Student: The target is a lumazine-binding protein from Flavobacterium. The site spans a strand, a helix and nearby loops, mixing hydrophobic and acidic side chains.

Target sequence: MEQHEKIRNAVTEFIKAGDNSDTEKLSGILHPNFKNTQHGFFENKGVVIFDKQEYIALVAAKTFGGNPRTLEIVQLDHVGSIAMVKALLKSSKLSFTSFISLVMDENNEWTVIGNFPHITTVS

Starting antibody Fv: VH: EVQLLESGGGLVQPGGSLRLSCAASGFTFDDSAMSWVRQAPGKGLEWVSTIIGPLDNTYDAESVKGRFTISRDNSKNTLYLQMNSLRAEDTAVYYCAKIRFTTPGGRLSPYYEPWGQGTLVTVSS VL: QSALTQPRSVSGSPGQSVTISCTGTRSDIGDIKFISWYQQHPGKAPKVIIYDDSKRASGVPDRFSGSKSGNTASLTISGLQAEDEADYYCSAWTITQYLFGGGTKVTVL

Predicted structure:
């Protein structure tokens, strides 16, 4: 399916941009209203939300990303101009189960609008 | 209660090196976030460097990047600042400070509490 | 060229109110999310008085108040007292760095 391939490509480019610390590419992939929502961030154990600007700054500083990850898309749900992807990612240090949400913009390009990772340490 | 005590300041020549220490107690050191902040004589506060546990992510001010290295030894509950290639403009009182976080509406809101007493570094020939 | 701009000094008589502004001036710091305020008496370490834009730290009198609108934060000291004479710094955190304002000397006349 053509839209499913475009959605997979957008998710792949999102992950690669983070892994490569490519903040310009990341800025182009992320919707202006992007949110990264996760449970915990260092000593803070509650829910933490980062917007687009904050997320890009964390990637630039290599707090997020900067390590190669394998990517397996295990579920893709697409309805009209919205999609949800469940992805498994693994680096040398961390394992991720992430829900990644996408929306089609006014140029018919898929953009990443949400990242909702569950993160555990490898080993 | 959290307590921070800096040491290792002194007089050093330009181009020299110095290592500052901050002995810490009263909190789980391995998970903590801490900074060095400096204040030149008669001047304001200037952020220098931050370390965030438990993975020891570090962030440096542009004015010190490549010359200063923040680190810590969890077995000694001690924060360090290794200062190399020192310049006259590095002359300041250096404070260590613990970062506290709150999460209003899920957004991180940091502030420094407490601060140590400071240690003076003088770079002069 | 600090990213956070404060007046160099403000003054007031005992019992009056003074307000210190703190304005973000650098476009590369983006949105200023939360401001904290620090008081520093001569020869002493700074101490936090306001965090989360408007929350008073433990032991800080209620005559200290903080607010924020747009890119400008304000610290107001109402009912000014002699012990409030000190330097005051605003600060913002952008995840990867801390920014301080240049500091404001409060003088009690």
């Amino acid at each position: 399916m053509e839209q499913h391939e475009k959605i997979r490509n957008a998710v792949t480019e999102f992950i690669k941009a983070g892994d490569n610390s490519d903040t310009e590419k990341l800025s182009g992939i992320l919707h202006p209203n992007f949110k990264n929502t996760q449970h915990g961030f260092f000593e803070n154990k509650g829910v933490v939300i980062f917007d687009k600007q904050e997320y890009i700054a964390l990637v630039a500083a290599k707090t997020f990303g900067g390590n190669p990850r394998t990517l397996e898309i295990v579920q893709l749900d697409h309805v009209g101009s919205i999609a949800m992807v469940k992805a498994l990612l693994k680096s040398s240090k961390l394992s991720f189960t992430s829900f990644i949400s996408l929306v089609m913009d006014e140029n018919n390009e898929w953009t990443v609008i949400g990242n909702f990772p569950h993160i555990t340490t490898v080993s | 209660e959290v307590q921070l005590l800096e040491s290792g300041g002194g007089l050093v020549q330009p181009g020299g090196s110095l290592r500052l220490s901050c002995a810490a107690s009263g909190f789980t050191f391995d998970d903590s976030a801490m900074s060095w902040v400096r204040q030149a004589p008669g001047k304001g506060l200037e952020w220098v460097s931050t370390i965030i546990g438990p993975l020891d992510n570090t962030y440096d001010a542009e004015s010190v990047k490549g010359r200063f290295t923040i680190s810590r030894d969890n077995s000694k509950n001690t924060l360090y600042l290794q200062m190399n290639s020192l310049r006259a403009e590095d002359t300041a009182v250096y404070y260590c400070a613990k970062i506290r976080f709150t999460t209003p509406g899920g957004r991180l809101s940091p502030y420094y509490e407490p601060w140590g007493q400071g240690t003076l570094v003088t770079v002069s020939s | 060229q600090s990213a956070l701009t404060q007046p160099r000094s403000v003054s007031g008589s005992p019992g009056q109110s003074v307000t210190i502004s703190c304005t973000g001036t650098r476009s590369d710091i983006g949105d200023i999310k939360f401001i904290s305020w620090y008081q520093q008496h001569p020869g002493k370490a700074p101490k936090v008085i306001i965090y989360d834009d408007s929350k008073r730290a433990s032991g800080v009198p209620d005559r200290f108040s903080g607010s924020k609108s747009g890119n400008t934060a304000s610290l107001t000291i109402s009912g000014l007292q002699a012990e409030d004479e000190a330097d005051y710094y605003c600060s913002a955190w952008t995840i990867t760095q801390y920014l301080f304002g240049g500091g404001t000397k409060v003088t009690v006349l």

How should I read the trials?

Tutor: All structures and binding outcomes here are computed, not measured. Each trial is compared with the parent sequence, the best design so far. Numbering is sequential along each chain.

Student: What do heavy-chain G106R and light-chain I29M do?

Tutor: They give a poorer predicted binder. Heavy-chain G106, in CDR-H3, makes a backbone hydrogen bond with target I49, while light-chain I29 has no stable contact. The variant cannot be placed reliably, so the cause is unclear.

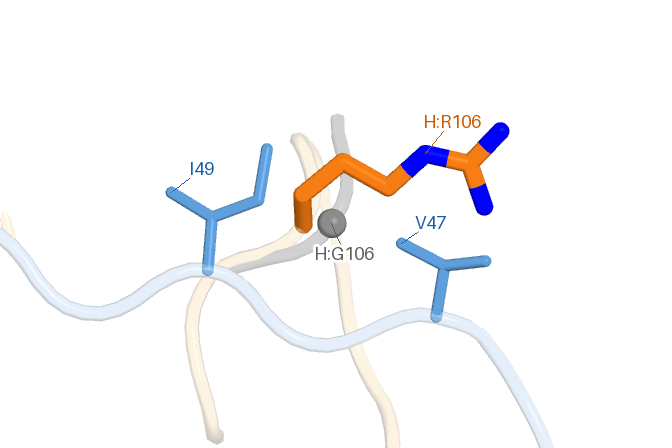
Heavy-chain G106R beside target V47 and I49, with the old side chain gray, the new one orange and target residues blue. Throughout, dashed lines are the polar contacts of just the one model drawn; only those that persist from model to model count as bonds in the text.

Student: And heavy-chain D31S and R107T with light-chain G30Y?

Tutor: Predicted binding is about unchanged, so the parent sequence stays. Heavy-chain position 107 loses its salt bridges to target D51 and E54, and position 31 loosens against target E43. Light-chain Y30 finds no steady partner, but light-chain K33 now pairs with target E54, perhaps compensating.

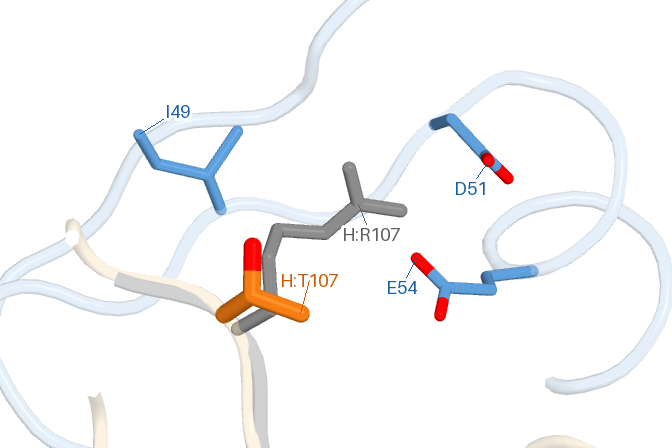
Heavy-chain R107T with target I49, D51 and E54.

Student: What about heavy-chain L108I and light-chain T94I?

Tutor: They are expected to hurt. Heavy-chain L108 nestles against target F41, V48 and F50; light-chain T94 makes no lasting contact. Isoleucine branches nearer the backbone and may fit that patch less well, though no dependable pose confirms this.

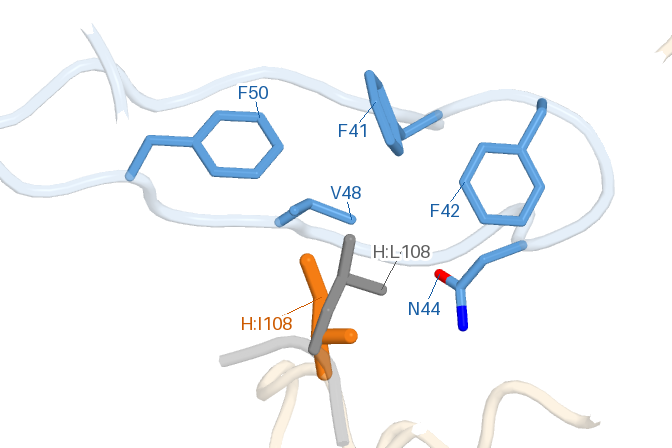
Heavy-chain L108I, overlaid on the earlier pose, near target F41, V48 and F50.

Student: Heavy-chain F101D and L108S?

Tutor: The modelled interface deteriorates sharply. In the parent sequence, heavy-chain F101 rests against target F42. The variant's placement is uncertain, but a charge and a small hydroxyl group probably cover the aromatic patch poorly.

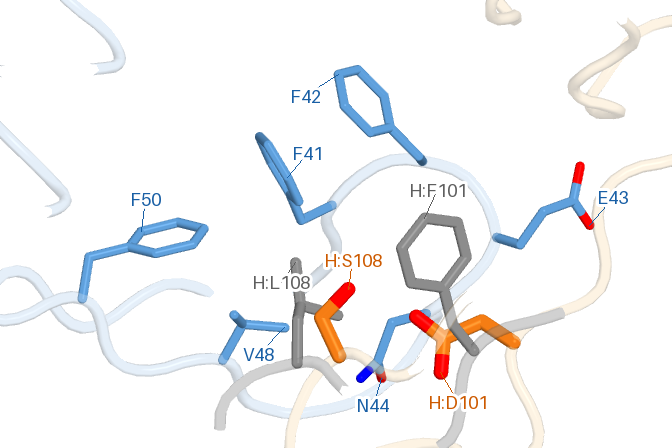
Heavy-chain F101D and L108S with target F41, F42 and F50.

Student: Suppose those positions take heavy-chain F101Y and L108T?

Tutor: That is expected to reduce affinity. Tyrosine keeps the ring, but threonine offers less hydrophobic reach than leucine. Without a trustworthy pose or separate trials, neither mutation can take the blame.

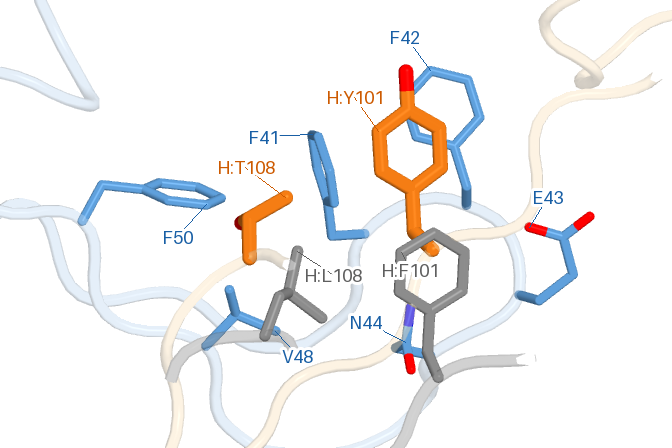
Heavy-chain F101Y and L108T with target F41, F42 and F50.

Student: How about heavy-chain G53H and L108F?

Tutor: This is a poorer predicted binder. Heavy-chain G53, in CDR-H2, only grazes target F42. Both mutations add bulk, so crowding is plausible, although the variant has no clear placement.

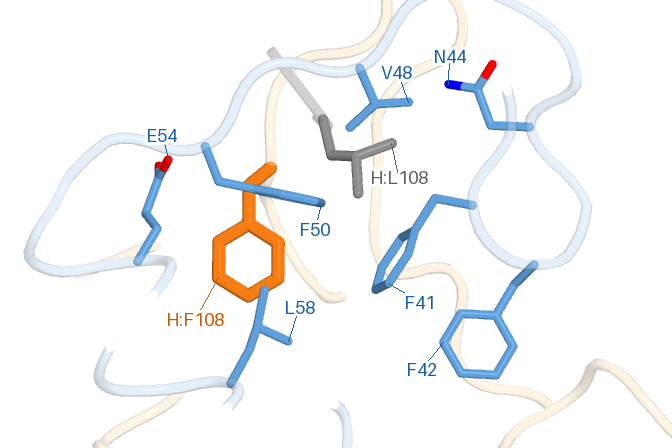
Heavy-chain L108F with target F41, V48 and F50.

Student: What happens with heavy-chain G106Y and R107K?

Tutor: The modelled interface improves, and both enter the parent sequence. Heavy-chain Y106 keeps the backbone bond to target I49 and lays its ring on target V47 and I49, a surface glycine cannot cover. Heavy-chain K107 retains the salt bridges to target D51 and E54 and hydrogen-bonds to the I49 backbone. Light-chain I95 also gains contact with target A57. Either mutation could be responsible.

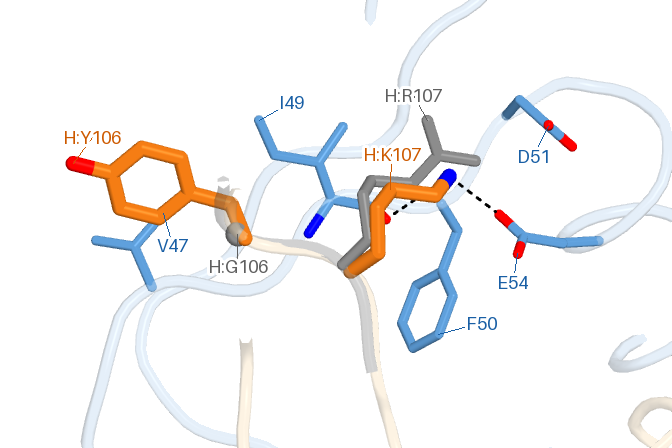
Heavy-chain G106Y and R107K with target V47, I49, D51 and E54.

Student: And heavy-chain F101I with Y106H?

Tutor: Expected affinity stays about level, so neither is kept. Heavy-chain I101 still meets target F42 and also reaches N44. Heavy-chain H106 preserves tyrosine's contacts and adds a hydrogen bond to the target V47 backbone. Both positions seem to allow some variation when packing survives.

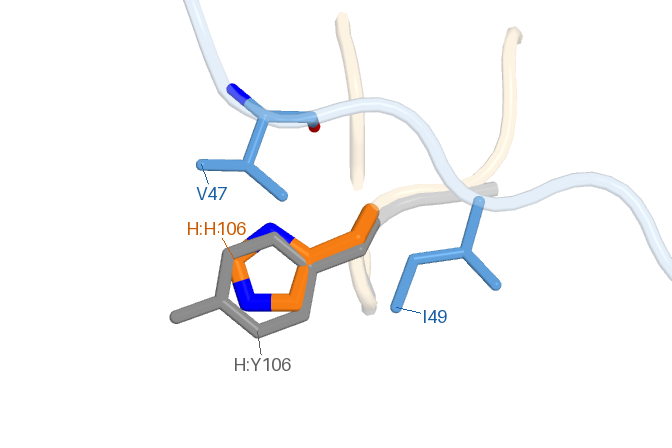
Heavy-chain Y106H with target V47 and I49.

Student: Heavy-chain Y106R and light-chain I95N?

Tutor: They are expected to hurt greatly. The ring against target V47 and I49 is gone, and light-chain I95, which leans on target E54, A57 and L58 in the helix, turns polar. Lost hydrophobic packing is a likely cause, but no reliable pose emerges.

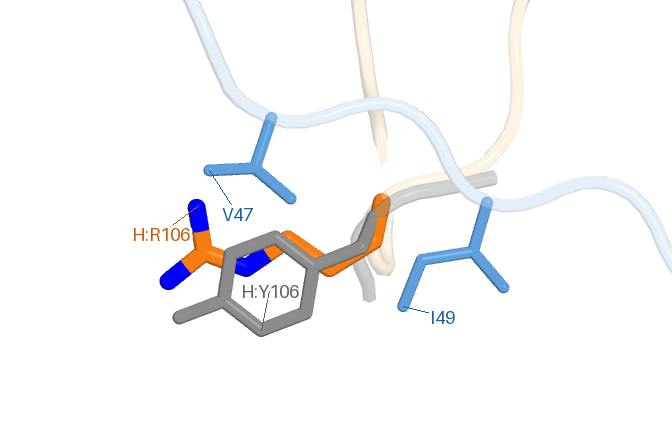
Heavy-chain Y106R with target V47 and I49.

Student: What of heavy-chain L55E and light-chain I95L?

Tutor: They are expected to enhance affinity and are carried forward. Heavy-chain L55 lies against target K93 and L94; glutamate keeps the L94 contact and hydrogen-bonds to target N67 and S91, which seems to suit this partly polar edge. Light-chain L95 holds target E54 and A57 but lets go of L58. Heavy-chain P54 gains target L94 and heavy-chain N57 gains target K62 and T63, while heavy-chain D31 loses target E43 and K45. The credit cannot be divided.

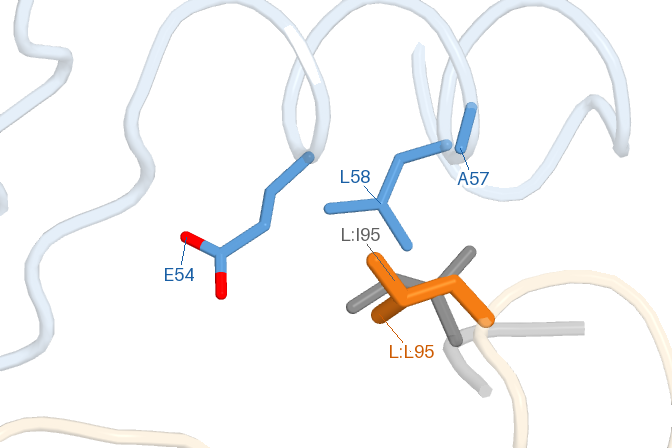
Light-chain I95L with target E54, A57 and L58.

Student: How do heavy-chain N57L and T103S fare?

Tutor: The modelled interface deteriorates. Heavy-chain N57 hydrogen-bonds to target N67 and the backbone of K62 and T63; leucine lacks that amide and merely rests on T63. Serine loosens heavy-chain position 103's hold on target V48. Heavy-chain P54 and E55 also lose contacts, suggesting a disturbed CDR-H2 network.

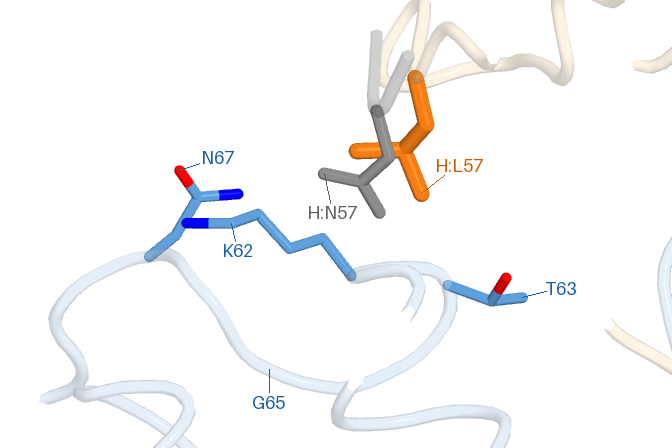
Heavy-chain N57L with target K62, T63 and N67.

Student: And heavy-chain F101L, T103N and L108Y together?

Tutor: They make a poorer predicted binder. Heavy-chain L101 keeps phenylalanine's contacts. Heavy-chain N103 trades target V48 for N44 and the V47 backbone, and heavy-chain Y108 trades it for target F42. Uncovering V48, or bringing polar groups into this patch, may be the cost.

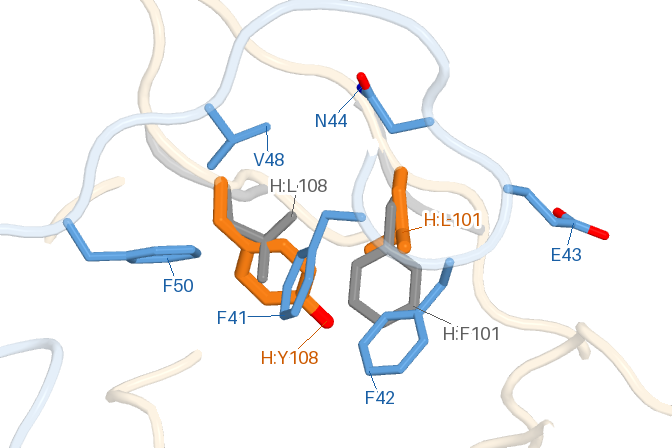
Heavy-chain F101L and L108Y with target F41, F42, V48 and F50.

Student: What about heavy-chain Y59M and I99V with light-chain W93Y?

Tutor: This is a better predicted binder and becomes the parent sequence. Heavy-chain Y59 by now only skims target A61 and T63, whereas flexible methionine settles on A61. Heavy-chain V99, like isoleucine, just brushes target E43, and light-chain Y93 gains a faint contact with target L58. Heavy-chain K107 regains its bond to the target I49 backbone and light-chain T96 meets target A57, though heavy-chain N57 loses its bond to target T63. Closer helix packing may contribute, but no mutation is isolated.

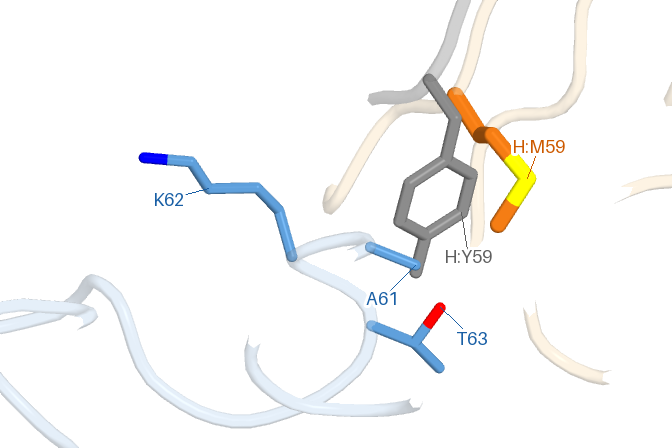
Heavy-chain Y59M with target A61, K62 and T63.

Student: Heavy-chain R100T and T103S?

Tutor: The modelled interface is about as good as before, and the parent sequence stands. Heavy-chain position 100 gives up only a glancing contact with target E43. Heavy-chain S103 exchanges packing against target V48 for a hydrogen bond to N44, possibly an even trade.

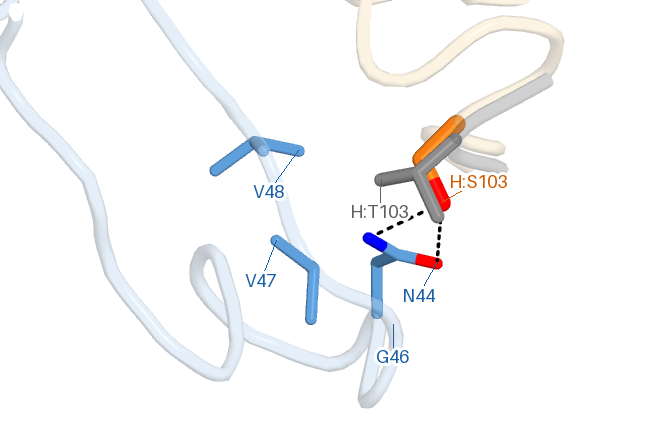
Heavy-chain T103S with target N44 and V48.

Student: And heavy-chain F101E with light-chain Y93R?

Tutor: They are expected to reduce affinity substantially. Heavy-chain F101 sits against target F41, and light-chain Y93 lies near target L58. Charges probably suit these hydrophobic neighbours badly, though the variant's pose is unresolved.

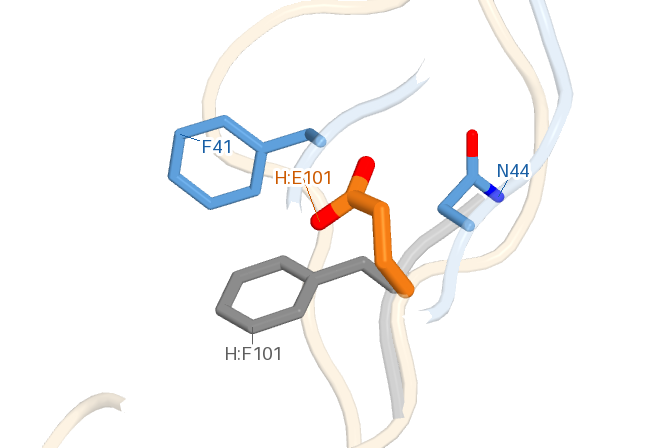
Heavy-chain F101E, overlaid on the earlier pose, near target F41 and N44.

Student: Which design comes out best?

Tutor: The one carrying heavy-chain L55E, Y59M, I99V, G106Y and R107K with light-chain W93Y and I95L. It is a far better predicted binder than the start, with a moderately confident interface.

Final sequence: VH: EVQLLESGGGLVQPGGSLRLSCAASGFTFDDSAMSWVRQAPGKGLEWVSTIIGPEDNTMDAESVKGRFTISRDNSKNTLYLQMNSLRAEDTAVYYCAKVRFTTPGYKLSPYYEPWGQGTLVTVSS VL: QSALTQPRSVSGSPGQSVTISCTGTRSDIGDIKFISWYQQHPGKAPKVIIYDDSKRASGVPDRFSGSKSGNTASLTISGLQAEDEADYYCSAYTLTQYLFGGGTKVTVL

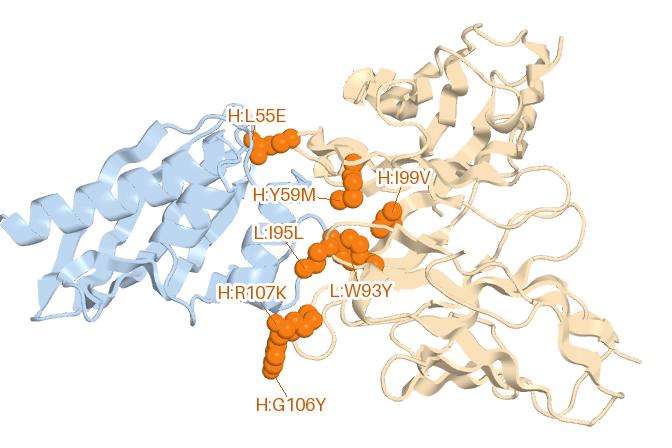
The final complex, with the target pale blue, the binder pale orange and side chains that differ from the start as orange spheres.

Student: So what does this target want from a binder?

Tutor: The predictions favor hydrophobic heavy-chain residues at 101 and 108 against the patch around target F41 and F50, with leucine preferred at 108. They also favor a ring at heavy-chain 106 over target V47 and I49, and a positive charge at heavy-chain 107 near target E54. Heavy-chain E55 and N57 supply hydrogen bonds to the target's loops, while heavy-chain M59 and light-chain L95 and T96 cover its helix.

They disfavor acids at heavy-chain 101, arginine at heavy-chain 106, replacing heavy-chain L108, losing the heavy-chain N57 amide, and asparagine at light-chain 95. Because the mutations come in groups, each of these preferences remains an inference.